The target is an archaeal RNA 2',3'-cyclic phosphodiesterase.

Target sequence: MRAFIALCIPEQIRKSLYAELSGLAIRCGAKPIPEQNLHITLEFLGDISEDTANTVSSLMKSFEASSFEAKLGPVSTFGNKSSVAFVGLEKGAEDAASIQERLHSGLLNVTELLDIDKRVFVPHVSIARGQSKSLNKMAELSSKCWKGSELFIVNRMEFKKSILGKSSAAYETIFEKELL

Starting binder sequence: MSAEEEIREIVEELQGALDAVIRAASEKFGIDPESSRGLQYKAHDMNIFKADDLVELLMNYLEELRRQ

Predicted structure:
Amino acid sequence: MRAFIALCIPEQIRKSLYAELSGLAIRCGAKPIPEQNLHITLEFLGDISEDTANTVSSLMKSFEASSFEAKLGPVSTFGNKSSVAFVGLEKGAEDAASIQERLHSGLLNVTELLDIDKRVFVPHVSIARGQSKSLNKMAELSSKCWKGSELFIVNRMEFKKSILGKSSAAYETIFEKELL
Amino acid sequence: MSAEEEIREIVEELQGALDAVIRAASEKFGIDPESSRGLQYKAHDMNIFKADDLVELLMNYLEELRRQ
């Protein structure tokens, strides 16, 4: 199964992101990411066995982290070669990074079979994909319709697998956890 | 096992095949394992699920390597 661990974005925030930005993405020649797929990836696990998935679920059962206040920032890209447009955490980035660091360390301690990504963690919500020109145009024009989110609470994380959807990837929750 | 359960397993294996295609292409074109893992993550972050989008990702990466 192709799996990942994510922080959940509340429904009203996902709806606001999609409503405000999906039309702009299309007009710029980009492909918006579906509202139900909007999330912050904490750890991409890749293709894992069912036994590894059971181990990860057991880790998450004992994992403890605090909920935190967050705010999404402006639309950005990862430079002139970016494959996504995203919004970062204007507030709560350090909280997300702390949770990710502890989760990452816990994963390394319970399984040696995970080929875990060693890249620097940058908490973000991917909102569109496409050619870099389209994404940079989207980011430039977005300031007219998107200033950032209202404040919200991040209080849930999910262990998810990707499945085939009709027009995009779909996600199924393997395990969900409320933050304290 | 029901037919629905068997079909669901096949669908899940096809999702894993995206990463297997990236690994196979990486091996064929001499892309190092760390860069190959980065492409697998990028495919996830882009919400890629179709072959055409995966081909585009890989072709863009290979073209950038030629410019270096």
């Amino acid at each position: 199964m192709r799996a990942f661990i994510a922080l959940c974005i509340p429904e009203q925030i996902r709806k606001s992101l999609y409503a405000e930005l999906s039309g702009l993405a299309i007009r710029c020649g980009a492909k918006p990411i579906p509202e139900q797929n909007l999330h912050i990836t904490l750890e991409f696990l890749g293709d894992i066995s069912e036994d590894t998935a059971n181990t990860v679920s057991s880790l998450m059962k004992s994992f403890e982290a605090s909920s935190f206040e967050a705010k999404l920032g402006p639309v950005s890209t990862f430079g002139n070669k970016s494959s996504v447009a995203f919004v970062g955490l204007e507030k709560g980035a350090e909280d997300a990074a702390s949770i990710q660091e502890r989760l990452h360390s816990g994963l390394l301690n319970v399984t040696e079979l995970l080929d875990i990504d060693k890249r620097v963690f940058v908490p973000h919500v991917s909102i569109a994909r496409g050619q870099s020109k389209s994404l940079n145009k989207m980011a430039e024009l977005s300031s007219k319709c998107w200033k950032g989110s209202e404040l919200f609470i991040v209080n849930r994380m999910e262990f998810k697998k990707s499945i085939l959807g009709k027009s995009s990837a779909a996600y199924e929750t393997i395990f969900e956890k409320e933050l304290l | 096992m029901s037919a629905e359960e068997e079909i669901r397993e096949i669908v899940e294996e096809l999702q894993g095949a995206l990463d297997a295609v990236i690994r196979a292409a990486s091996e064929k074109f001499g892309i190092d394992p760390e860069s190959s893992r980065g492409l697998q993550y990028k495919a996830h972050d882009m919400n890629i699920f179709k072959a055409d989008d995966l081909v585009e990702l890989l072709m863009n990466y290979l073209e950038e390597l030629r410019r270096q």

All structures and binding changes described here are a computational model's predictions, not experimental observations.

## Mutant 1

What does L14P+A43P do to the binder?

The pair is predicted to be strongly deleterious. L14, in helix 1, rests against target L164, while A43, in helix 3, only grazes target R2. The mutant has no reliable binding pose. Proline lacks a backbone NH and could disrupt either helix, so neither edit can be blamed alone.

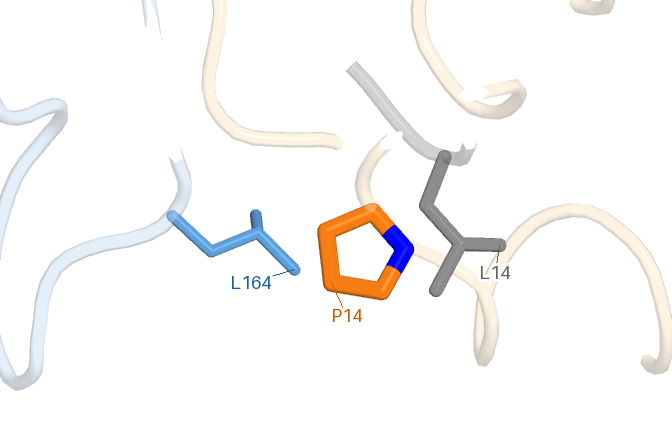
L14P near target L164, with the old side chain gray, the new one orange and target residues blue. Here and below, any dashes link polar atoms that lie close in one sampled model; only those that persist from model to model count as bonds in the text.

## Mutant 2

How does N47V fare?

It is predicted to be strongly deleterious. Binder N47, in the loop after helix 3, lies against target I33 and hydrogen-bonds to target N37 and Y171. With valine, the model cannot place the binder confidently, perhaps because a nonpolar side chain cannot make those bonds.

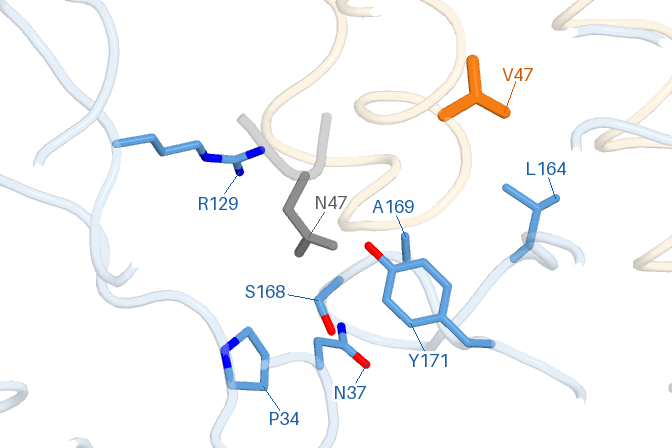
N47V with target N37, R129 and Y171.

## Mutant 3

What follows from D19S?

A large deleterious effect is predicted. D19, in binder helix 2, forms a salt bridge with target R2. Serine is shorter and uncharged, and losing that pairing may explain why no dependable pose remains.

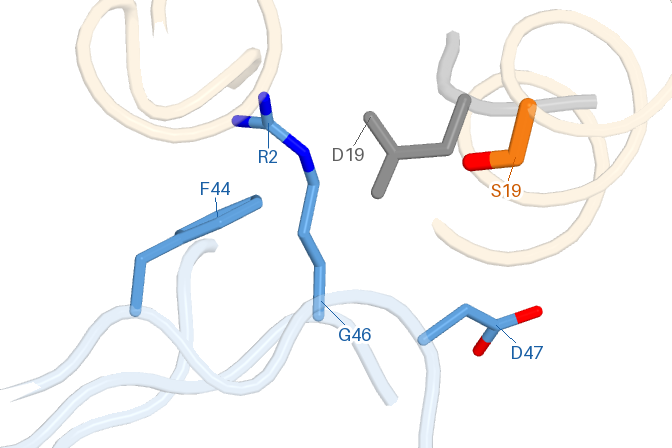
D19S with target R2, F44 and D47.

## Mutant 4

What is the effect of H44K?

This edit is predicted to be strongly deleterious. From helix 3, binder H44 packs against target F4 and F44 and hydrogen-bonds to target T41. The mutant's placement is uncertain. A flexible, charged lysine is probably a poor substitute for a flat ring that suits both aromatic and polar neighbors.

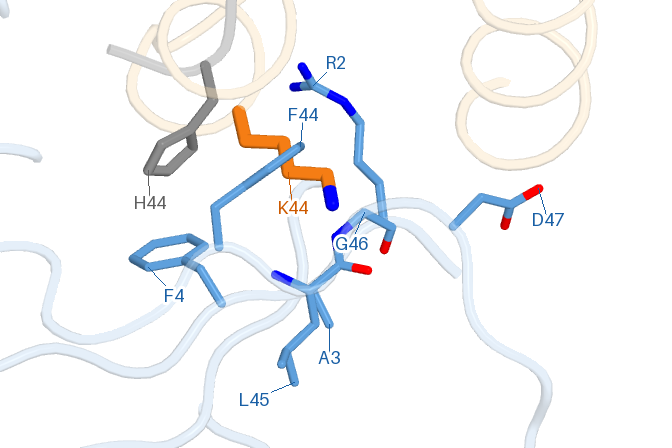
H44K with target R2, F4 and F44.

## Mutant 5

How does E56R compare with the parent sequence?

It is predicted to be strongly deleterious. E56, in binder helix 4, only brushes target Q131, which does little to explain why the mutant lacks a credible pose. One possibility is that arginine brings positive charge too near target K31 and R129.

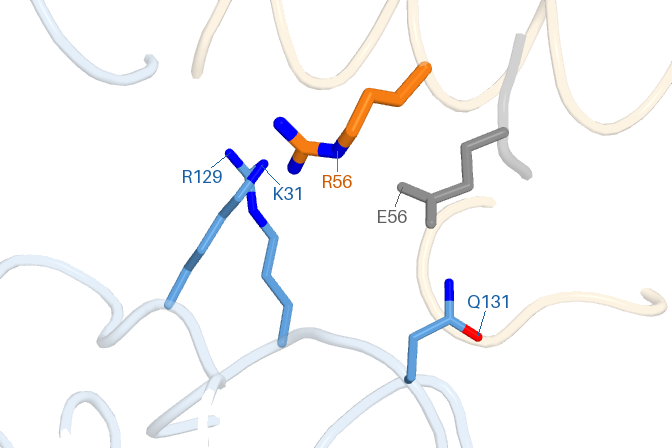
E56R with target K31, R129 and Q131.

## Mutant 6

What happens with Y41F?

The change is predicted to be strongly deleterious. Binder Y41, in helix 3, leans on target F44 and R119. Phenylalanine removes only the hydroxyl, yet no convincing pose is found. That group has no identified hydrogen bond to the target, so the contacts leave the result unexplained.

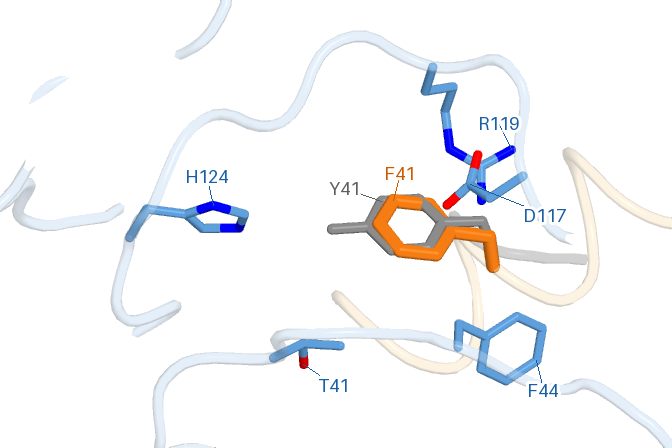
Y41F with target F44, D117 and R119.

## Mutant 7

How does the binder respond to M46Y?

The response is predicted to be strongly deleterious. M46, at the end of helix 3, nestles against target S83, V84 and R129, and its backbone hydrogen-bonds to R129. The mutant cannot be positioned reliably, suggesting that a broad, rigid ring does not fit where flexible methionine does.

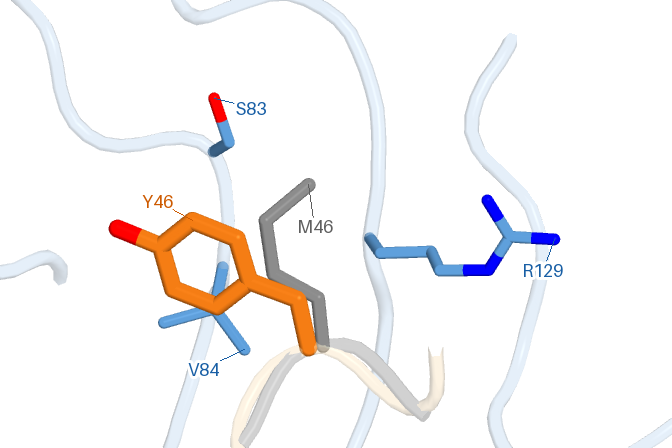
M46Y with target S83, V84 and R129.

## Mutant 8

What is expected of D53P?

It is predicted to be strongly deleterious. Binder D53, in helix 4, makes salt bridges to target K31 and R129. Proline removes the charge and may distort the helix, and either could account for the absence of a trustworthy pose.

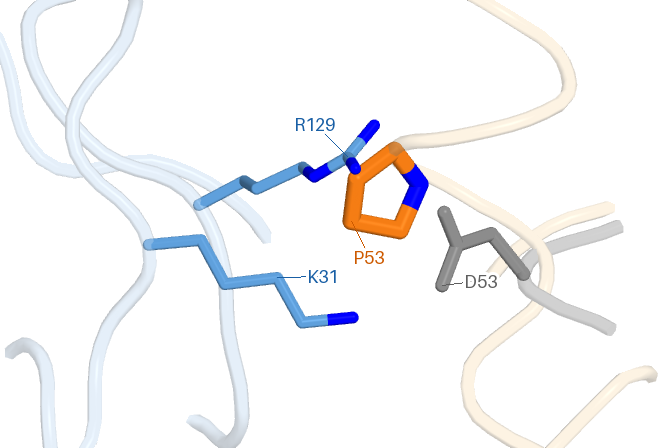
D53P with target K31 and R129.

## Mutant 9

What does L18I do?

This edit is predicted to be beneficial. In binder helix 2, leucine scarcely reaches target R2, whereas isoleucine packs against it. Nearby, the binder gains a backbone hydrogen bond from E12 to target L164, a salt bridge from E13 to target K161 and a hydrogen bond from Q15 to target S162. Branching closer to the backbone may seat this region better. The mutant becomes the parent sequence.

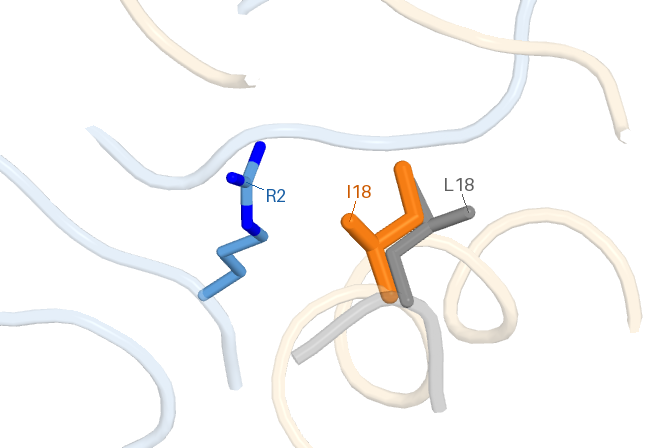
L18I beside target R2.

## Mutant 10

How does N47H fare?

It is predicted to be deleterious. Histidine packs against target I33, N37 and Y171 and keeps the hydrogen bond to Y171, but loses those to N37 and, through its backbone, R129. The three bonds that arrived with L18I also disappear. New contacts from binder R37 to target F44 and binder K42 to target S83 apparently do not compensate.

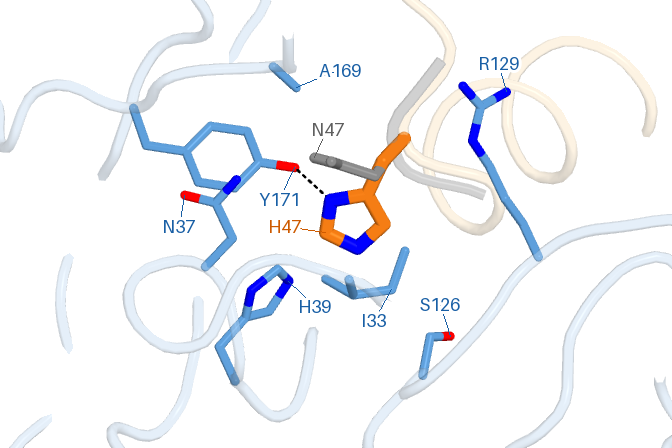
N47H with target I33, N37, R129 and Y171.

## Mutant 11

What about N47D?

The edit is predicted to be deleterious. Aspartate has nearly asparagine's shape and keeps the contacts with target I33, N37, Y171 and R129, so local contacts do not explain the outcome. Farther away, the three bonds gained with L18I are lost, although binder E12 now pairs with target K161.

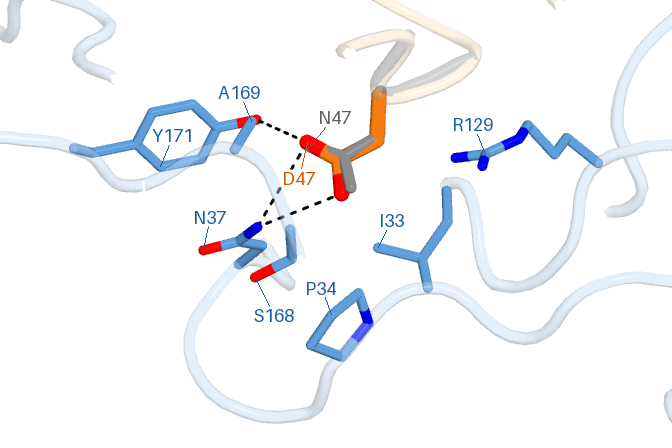
N47D with target I33, N37, R129 and Y171.

## Mutant 12

What results from E12F+I18Q?

Together they are predicted to be deleterious. In binder helix 1, F12 still touches target I163 but lacks E12's backbone hydrogen bond to target L164. Polar Q18 hardly meets target R2, where isoleucine packed. Binder E13 and Q15 also lose contacts, while binder R23 gains a salt bridge to target D47. Either edit could be responsible.

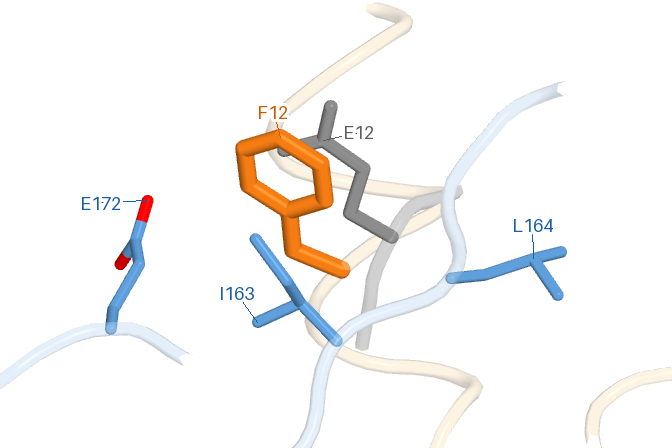
E12F with target I163, L164 and E172.

## Mutant 13

How does F49V compare with the parent sequence?

A large deleterious effect is predicted. From the binder loop before helix 4, F49 spreads across target R129, L164, S167, S168 and A169. Valine only skims target L164 and G165, and binder E12 and E13 lose contacts too. A small side chain seems unable to cover this surface.

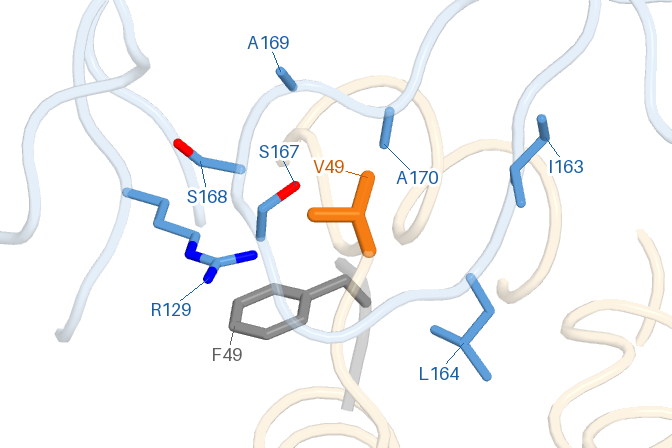
F49V with target R129, L164, S167, S168 and A169.

## Mutant 14

What does D45N do?

It is predicted to be strongly deleterious. Binder D45, in helix 3, hydrogen-bonds to target H124 and S126. Asparagine is similar in size, yet yields no reliable pose. The site probably needs the negative charge, or two oxygens that both accept hydrogen bonds.

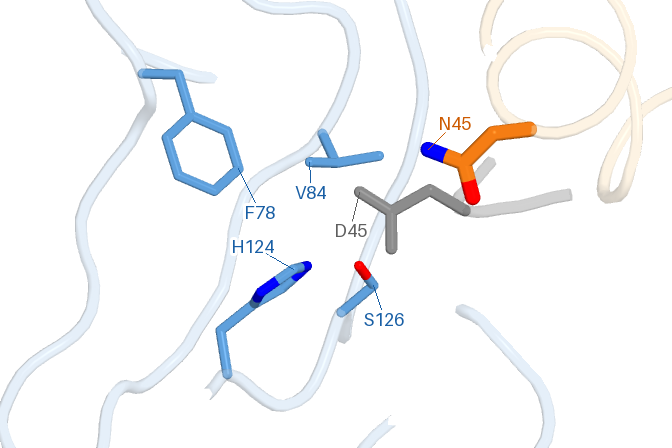
D45N with target H124 and S126.

## Mutant 15

What is the effect of A20P?

The edit is predicted to be beneficial. Binder A20 has no lasting target contact, and proline just brushes target D47. Binder R23 gains a salt bridge to that aspartate, though binder D19 also comes near its like charge, and E12 and E13 lose contacts. Proline is often tolerated near the start of a helix, and here it may steady helix 2. This mutant is the new parent sequence.

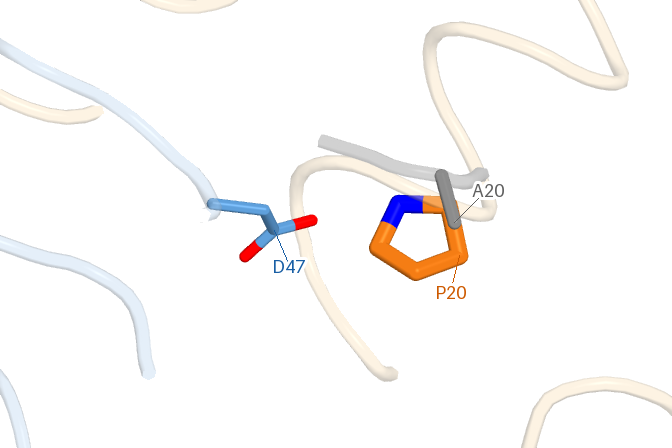
A20P beside target D47.

## Mutant 16

What happens with Y41R?

It is predicted to be strongly deleterious. Arginine keeps tyrosine's contact with target F44 but not with target R119, which may repel it. Binder D45 also loses hydrogen bonds to target H124 and S126, despite added packing by binder F49 and D53. Since uncharged phenylalanine also fared badly, repulsion cannot fully explain the preference for tyrosine.

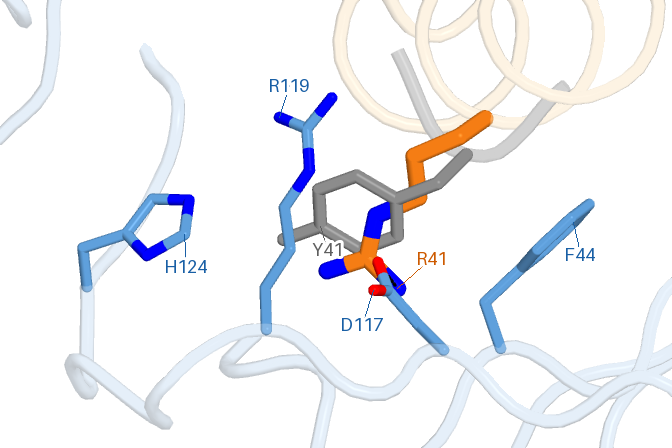
Y41R with target F44, R119 and H124.

## Mutant 17

How does H44G+N47M fare?

The combination is predicted to be strongly deleterious. Glycine removes the binder ring that meets target F4, F44 and T41, and may loosen helix 3. Methionine cannot reproduce asparagine's hydrogen bond to target N37. No dependable pose emerges, and the two edits' contributions cannot be separated.

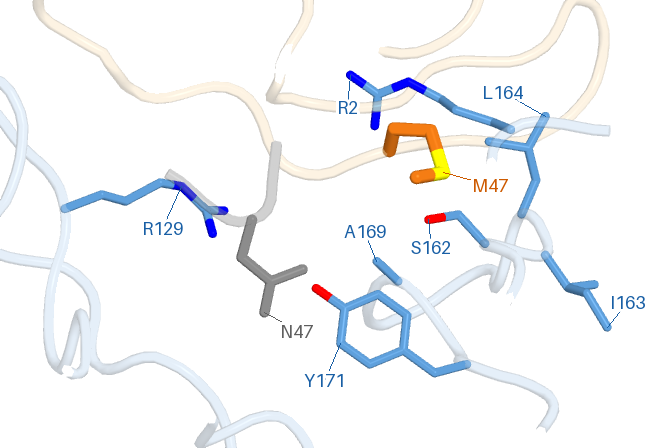
N47M with target R129, L164, A169 and Y171.

## Mutant 18

What follows from N47H+N60D?

This pair is predicted to be beneficial. Binder H47 packs against target I33, N37 and Y171 and hydrogen-bonds to Y171, replacing asparagine's bonds to N37 and R129. Position 60, in binder helix 4, has no persistent target contact before or after. N47H alone was unfavorable before A20P was present, so the gain could reflect N60D, the changed background or their combination. Both edits are kept.

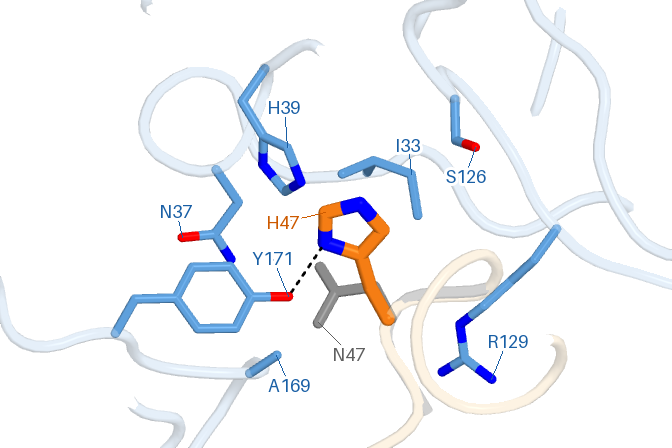
N47H with target I33, N37 and Y171.

## What the target wants

The best design carries L18I+A20P+N47H+N60D. It has a confidently modelled interface and is predicted to be a large improvement on the start.

Final binder sequence: MSAEEEIREIVEELQGAIDPVIRAASEKFGIDPESSRGLQYKAHDMHIFKADDLVELLMDYLEELRRQ

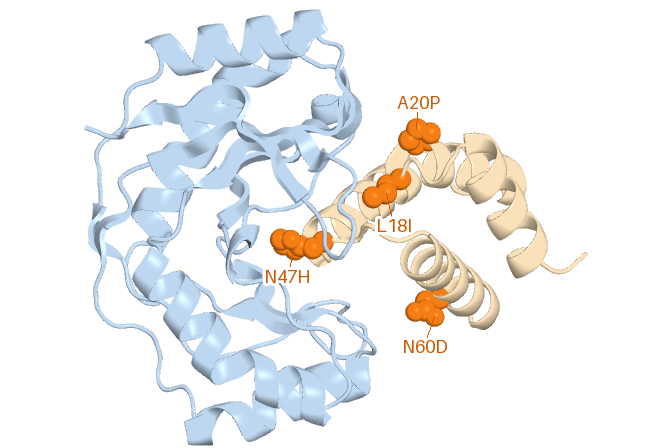
The final complex, with the target pale blue, the binder pale orange and side chains that differ from the start as orange spheres.

The predictions favor preserving the binder's helix 3: tyrosine at 41 against target F44 and R119, histidine at 44 against target F4, F44 and T41, aspartate at 45 for target H124 and S126, and flexible methionine at 46 beside target V84. In the following loop, they favor a large aromatic at 49 and a hydrogen-bonding residue at 47, where the choice of asparagine or histidine depends on the rest of the sequence.

Around this core, they favor binder aspartates at 19 and 53, facing target R2 and the target's K31 and R129 respectively, along with isoleucine at 18 and proline at 20. They disfavor removing those charges, placing positive residues at binder positions 41, 44 or 56, shrinking F49, and introducing proline at 53 or at 14 and 43 together. Even edits as conservative as Y41F and D45N carry large predicted costs.